The target is a hemerythrin from Comamonadaceae, a member of a family of helical, iron-binding proteins. The site is a mostly helical surface where exposed leucines, a phenylalanine and a methionine lie among charged side chains.

Target sequence: MKLAAPLVTWQNSYALGLEEIDEQHKMLFDIMNRIWEGIVRNADATTIGSALEDLERYTVLHFTEEETFMRSIRYPNFDAHVALHRRFVQRVAEEKAKAQSGERISLELLHFLRDWLVNHILVEDKRYVTQFQTEKHHTSLLGRFFARLGKKTA

Starting design, a 63-residue minibinder: SREKMLRRNRLTMEAFNEVMAEYREELRTGAGLSEAEKARNAEDAKTLRAFMPVVVAEYNYLQ

Folding the sequences together gives this model.
Amino acid sequence: MKLAAPLVTWQNSYALGLEEIDEQHKMLFDIMNRIWEGIVRNADATTIGSALEDLERYTVLHFTEEETFMRSIRYPNFDAHVALHRRFVQRVAEEKAKAQSGERISLELLHFLRDWLVNHILVEDKRYVTQFQTEKHHTSLLGRFFARLGKKTA
Amino acid sequence: SREKMLRRNRLTMEAFNEVMAEYREELRTGAGLSEAEKARNAEDAKTLRAFMPVVVAEYNYLQ
């Protein structure tokens, strides 16, 4: 059975240089590609719904870790960035609810979600990483947490 | 993959436990931190405690 072309393929330009966050972005792409493949292969509603549940849950985990990191560096635009996260999570939850009620997920929606995520990474996430690179966070509790996590995942 | 996500969530929980243990010991011993540093760490601890239920819930979901 031939694999469908993926909705999104990881590119080096998406890398922020924060290994944990970069791996989470790759996982989001993998989940979105599973939804895409399921729709292209006409998978049943249970299969699509399960993948949307995975997207919602992993998006919440991922955005929560990003927000925790942004707090650790006292990111000045934190509230605006969180508002973008809340809108995306709300949109994913709405589409999951539609799928659970039997409504088919459009391919147009998946292209929208892919474009949103890629642009968010390239613009909004790169912005907070630039702020991190200009600050020192060696002794704070959150700074130590992320340093410890980075050592464990290296 | 699911196994990769499980491993990363487990390591996140380990990092949290290790850092919080160090923090509690610092509070007990009075570690020589300034009042500003103590206030920041107290806020950081609240942030980490709010994050960890999300990590734990995802780990349990994936198992």

Every structure and outcome here comes from computation, and no binding has been measured. The binder meets the target with two helices, and each mutant is made from the running best and compared with it.

## Mutant 1: position 23

Tyrosine 23, which rests against target Leu141 from the binder's first helix, is changed to valine. The mutant scores below the starting design. The model cannot place it reliably on the target, perhaps because valine is too short to cover that leucine.

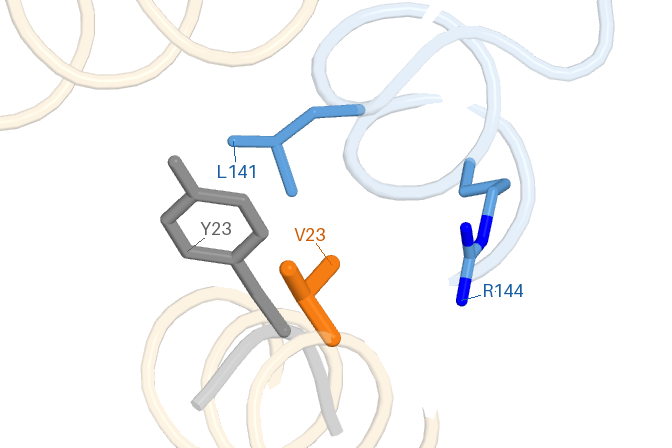
Tyrosine 23 to valine, with the old side chain in gray, the new one in orange, and target Leu141 and Arg144 in blue. Here and below, any dashes link polar atoms that lie close in one sampled model; the text goes by what most predictions agree on, which may be fewer bonds.

## Mutant 2: position 58

In the second helix, glutamate 58 lies against target Leu61 and becomes tryptophan. The score is about level, and the starting design stays. The ring keeps that contact and reaches target Gln24, Met27 and Tyr58, so there is room for bulk but no evident reward.

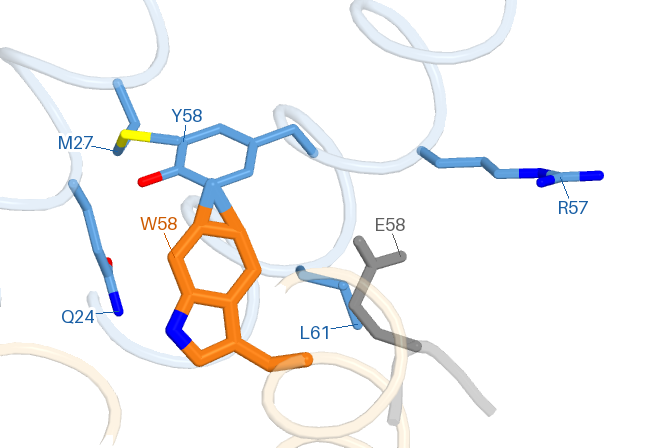
Glutamate 58 to tryptophan, with target Gln24, Met27, Arg57, Tyr58 and Leu61.

## Mutant 3: position 47

Threonine 47, touching target Thr68 and Leu142, is changed to isoleucine. Predicted binding is essentially unchanged, and the substitution is dropped. Isoleucine keeps Leu142 and trades Thr68 for Arg71, apparently an even exchange.

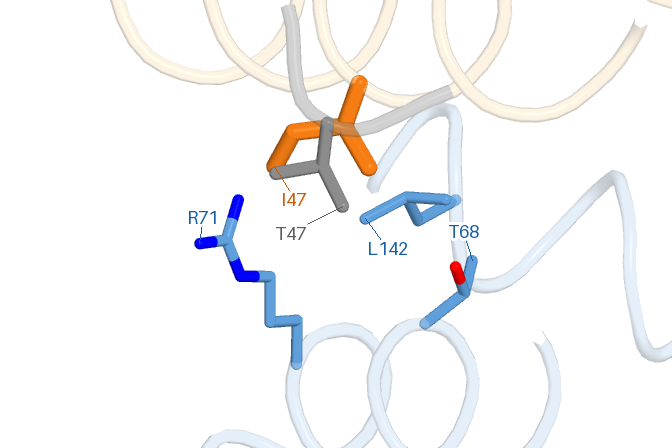
Threonine 47 to isoleucine, with target Thr68, Arg71 and Leu142.

## Mutant 4: positions 18 and 48

This mutant changes glutamate 18 to aspartate and leucine 48 to aspartate. Glu18 forms salt bridges with target Arg148 and Lys152, while Leu48 nestles against target Leu141, Leu142 and Phe145. The pair is predicted to weaken binding greatly, and no dependable pose emerges. Burying a charge in that hydrophobic patch is probably costly, though the shorter acid at 18 may contribute.

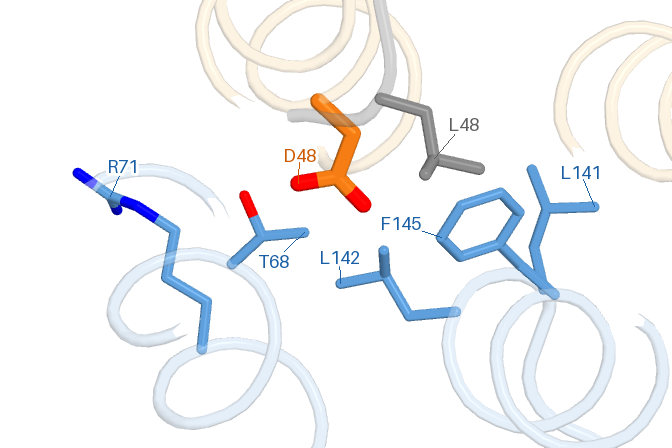
Leucine 48 to aspartate, overlaid on the earlier design's pose, with target Thr68, Arg71, Leu141, Leu142 and Phe145.

## Mutant 5: positions 8 and 41

The substitutions are arginine 8 to leucine and asparagine 41 to aspartate. Arg8 only grazes target Glu19, Glu20, Glu23 and Thr153; Asn41 touches target Leu141 and hydrogen-bonds to its backbone. The mutant scores far above the starting design and becomes the running best.

Leu8 settles against target Met27, and Asp41 keeps the asparagine's contacts, while binder Glu22 loses its salt bridge to target Arg144. The new hydrophobic contact is a plausible cause, but an acid may also suit the basic region around Leu141, and the two effects cannot be separated.

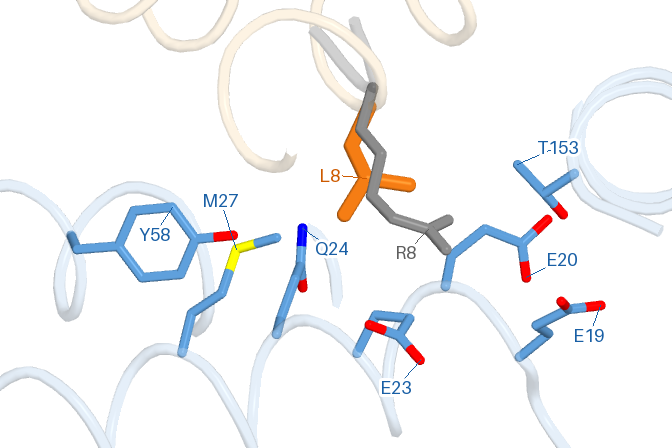
Arginine 8 to leucine, with target Glu19, Glu20, Glu23, Gln24, Met27, Tyr58 and Thr153.

## Mutant 6: position 45

Alanine 45, just within reach of target Leu141, becomes valine. The model finds binding about equally likely, so alanine stays. Valine makes fuller contact with Leu141, but binder Asp41 loses its hydrogen bond to that residue, which may offset the gain.

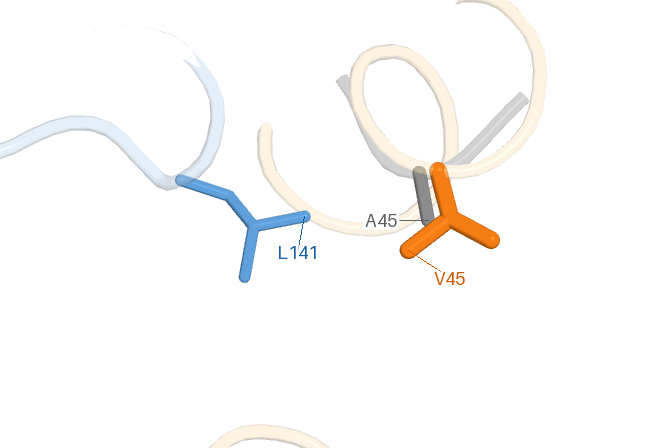
Alanine 45 to valine, with target Leu141.

## Mutant 7: position 9

Asparagine 9, which brushes target Leu61, is changed to leucine. This is predicted to strengthen binding, and the mutant is the new running best. Leu9 now sits against Leu61, and binder residues 4, 5 and 8 rearrange their contacts. A nonpolar side chain probably covers the target leucine better than an amide does.

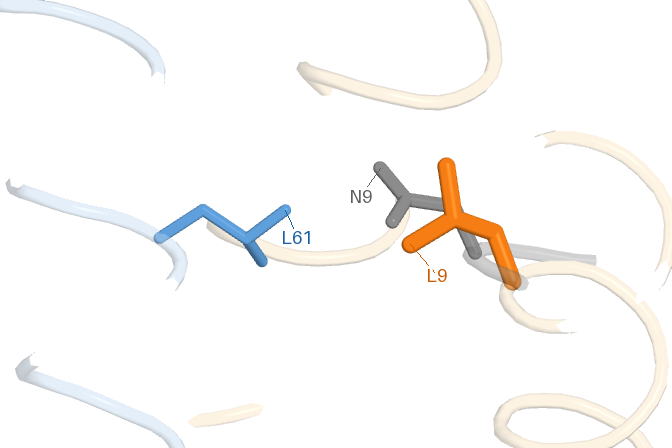
Asparagine 9 to leucine, with target Leu61.

## Mutant 8: positions 9 and 18

Here leucine 9 to glutamate is combined with glutamate 18 to aspartate. The old residues touch target Leu61 and bridge to target Arg148 and Lys152, respectively. By the score, the mutant is far inferior. Glu9 still meets Leu61 and Asp18 keeps both salt bridges, so a charge against the leucine is a likely cost. However, Asp18 has now appeared in two large declines and cannot be cleared.

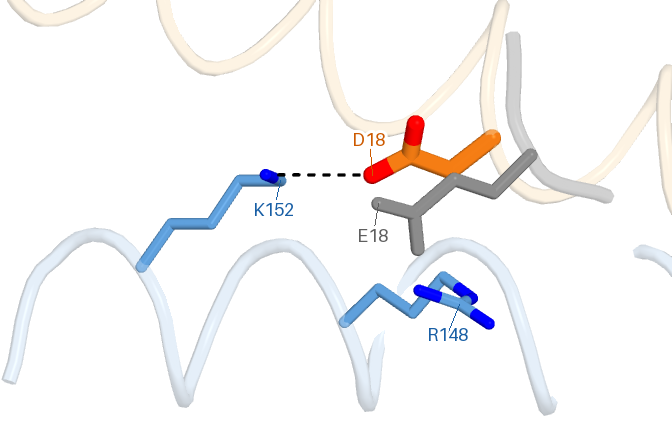
Glutamate 18 to aspartate, with target Arg148 and Lys152.

## Mutant 9: position 23

Tyrosine 23, beside target Leu141, is changed to histidine. The mutant scores on a par with the running best and is not kept. Histidine preserves the contact. Together with the valine result, this suggests that a ring's reach matters more than the tyrosine hydroxyl.

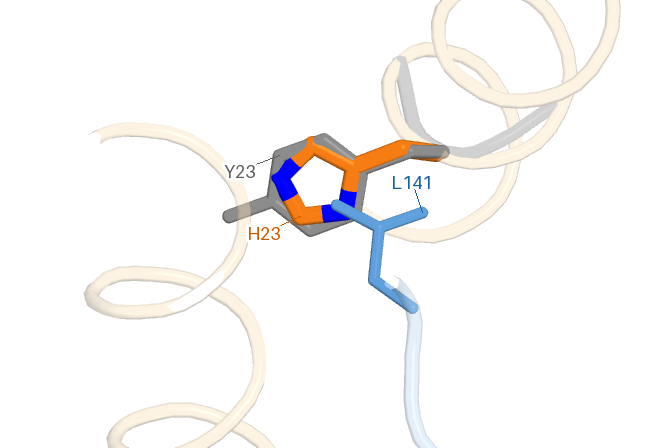
Tyrosine 23 to histidine, with target Leu141.

## Mutant 10: positions 9 and 20

The changes are leucine 9 to lysine and methionine 20 to phenylalanine. Leu9 contacts target Leu61, and Met20 skims target Leu141. By the model, this mutant is less likely to bind. Lys9 leaves Leu61 for salt bridges with target Glu20 and Glu65, Phe20 remains peripheral, and binder Glu58 loses a salt bridge to target Arg57. Exposed ion pairs may be poor compensation for hydrophobic contact, although neither substitution is isolated.

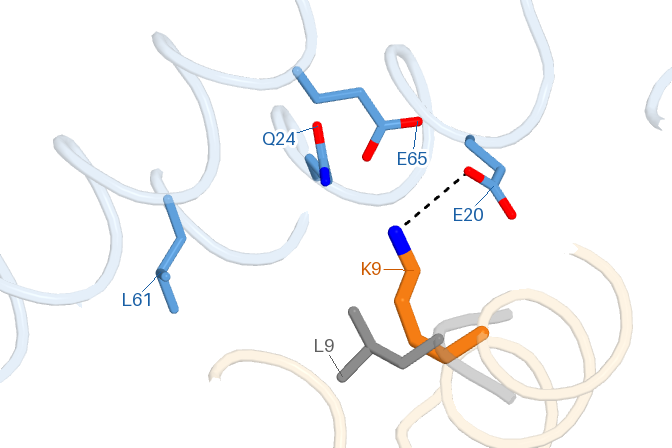
Leucine 9 to lysine, with target Glu20, Gln24, Leu61 and Glu65.

## Mutant 11: position 26

Glutamate 26, paired with target Arg144, is shortened to aspartate. Predicted binding holds steady, and glutamate stays. The salt bridge survives, presumably because the flexible arginine can meet either acid.

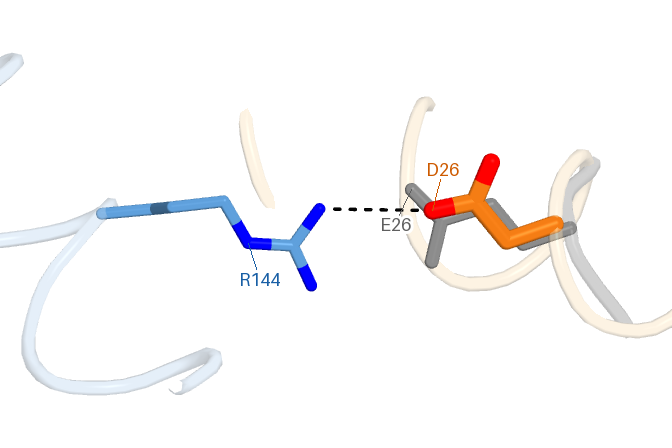
Glutamate 26 to aspartate, with target Arg144.

## Mutant 12: position 40

Arginine 40 touches target Ser140 and lies near the like charge of target Arg74; it becomes asparagine. The score is much the same, leaving the running best in place. Asn40 only grazes Arg74, so any relief from repulsion may be balanced by the lost serine contact.

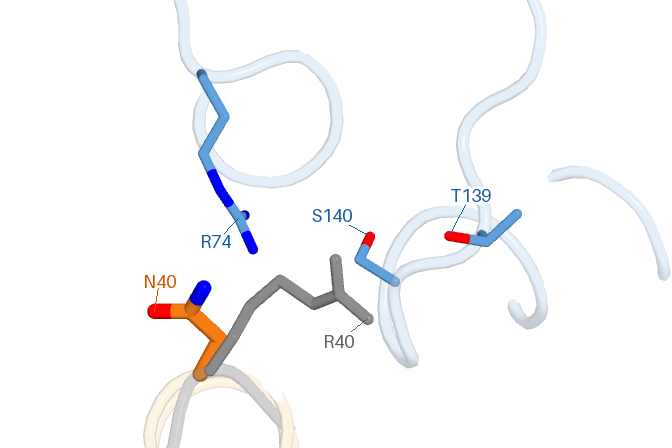
Arginine 40 to asparagine, with target Arg74, Thr139 and Ser140.

## Mutant 13: positions 40 and 54

This mutant pairs arginine 40 to aspartate with valine 54 to threonine. Arg40 sits by target Ser140 and Arg74, and Val54 against target Leu61. The combination is predicted to weaken binding. Asp40 forms no salt bridge with Arg74, Thr54 still touches Leu61, and binder residues 47, 48 and 51 each lose a contact. A hydroxyl beside the leucine may be unfavorable, but either substitution could be responsible.

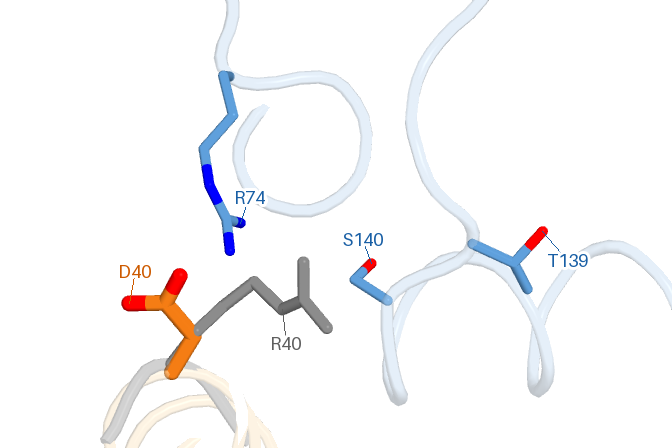
Arginine 40 to aspartate, with target Arg74, Thr139 and Ser140.

## Mutant 14: position 9

Leucine 9, against target Leu61, is changed to isoleucine. The mutant is superior by the score and takes over as the running best. Ile9 keeps the same partner, while binder Lys4 and Met5 gain contact with target Met27, and Met5 also reaches target Ile31. The different branching may seat the start of the first helix better on this nonpolar surface.

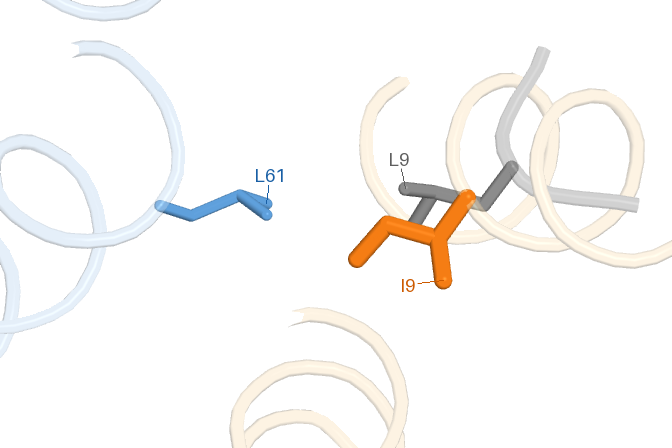
Leucine 9 to isoleucine, with target Leu61.

## Mutant 15: position 48

Leucine 48, set among target Leu141, Leu142 and Phe145, becomes phenylalanine. It scores below the running best. The ring keeps all three partners, but farther along the helix binder Glu58 loses contact with target Tyr58, and binder Tyr61 stops packing against target Glu53 and Asp54. The extra bulk may push the helix out of position.

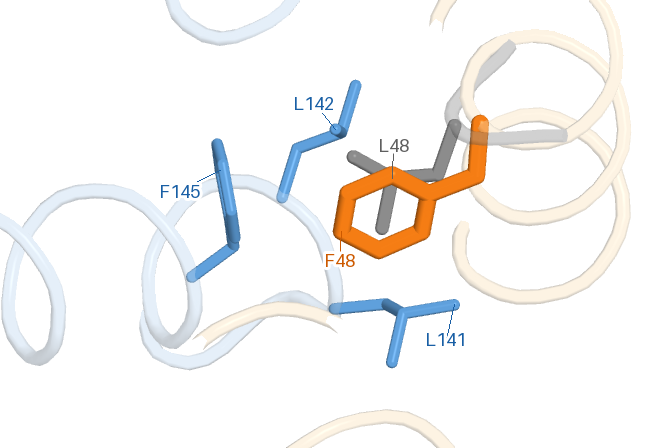
Leucine 48 to phenylalanine, with target Leu141, Leu142 and Phe145.

## Mutant 16: position 61

Tyrosine 61 is changed to valine. The tyrosine lies across target Glu53, Asp54 and Arg57 and hydrogen-bonds to Asp54. The model rates the mutant far less likely to bind. Valine retains only Arg57, and binder Ile9 loses target Leu61. The ring and hydroxyl probably anchor this end of the second helix.

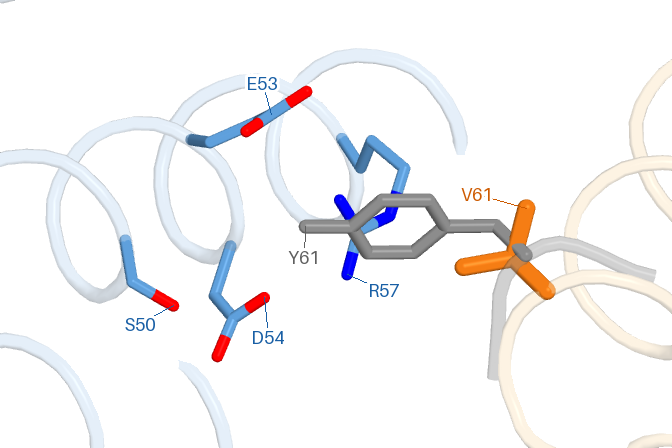
Tyrosine 61 to valine, with target Ser50, Glu53, Asp54 and Arg57.

## Mutant 17: positions 9 and 58

The substitutions are isoleucine 9 to leucine and glutamate 58 to isoleucine. Ile9 touches target Leu61; Glu58 touches target Arg57, Tyr58 and Leu61 and forms a salt bridge with Arg57. The mutant scores far below the running best.

Leu9 keeps Leu61, while Ile58 loses the salt bridge and Tyr58. Leucine at 9 has already scored below isoleucine, and the larger drop here suggests an added cost at 58. Since tryptophan was tolerated there in the starting design, reach may matter as much as charge.

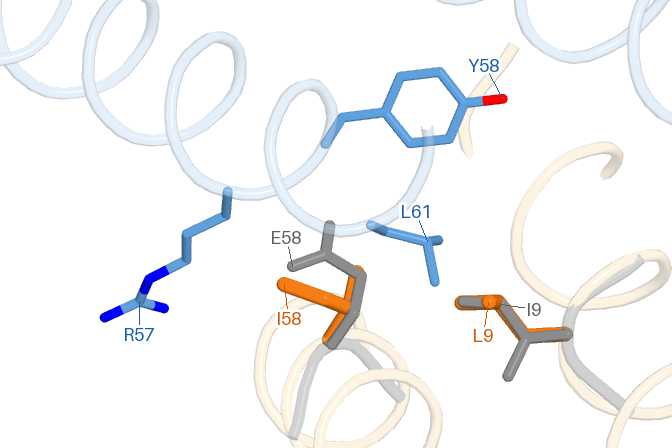
Glutamate 58 to isoleucine and isoleucine 9 to leucine, with target Arg57, Tyr58 and Leu61.

## The overall best

Mutant 14 is the overall best, carrying arginine 8 to leucine, asparagine 9 to isoleucine and asparagine 41 to aspartate. It scores far above the starting design, and its interface is predicted with confidence.

Final sequence: SREKMLRLIRLTMEAFNEVMAEYREELRTGAGLSEAEKARDAEDAKTLRAFMPVVVAEYNYLQ

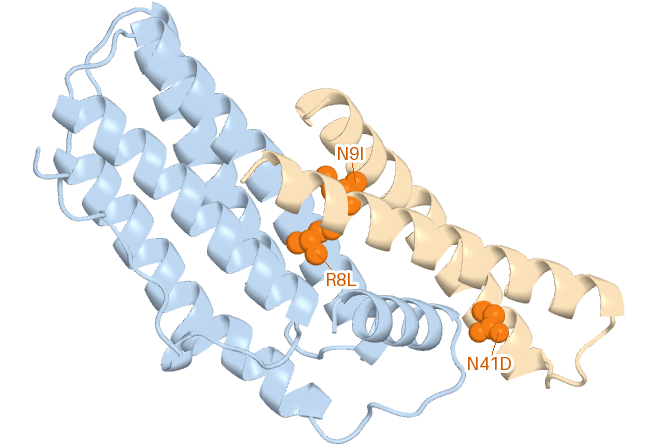
The final complex, with the target in pale blue, the binder in pale orange and the side chains that differ from the start as orange spheres.

## What this target wants

The predictions favor nonpolar cover for two target patches. Around target Met27 and Leu61, that means isoleucine at binder position 9, supported by Met5, Leu8 and Val54; Leu8 was tested only together with Asp41. Around target Leu141, Leu142 and Phe145, it means leucine at 48 and a ring at 23, with binder Asp41 and Asp44 hydrogen-bonding to the target backbone.

At the edges, the model favors tyrosine at 61 and a long side chain such as glutamate at 58. Binder acids at 18, 22 and 26 pair with target Arg144, Arg148 and Lys152, and glutamate is the safer choice at 18. Positions 26, 40, 45 and 47 each tolerate the single substitution tried alone.

The predictions argue against valine at 23 or 61 and phenylalanine at 48. Less certainly, because they come from paired substitutions, they also disfavor charges at 9 or 48, threonine at 54 and isoleucine at 58.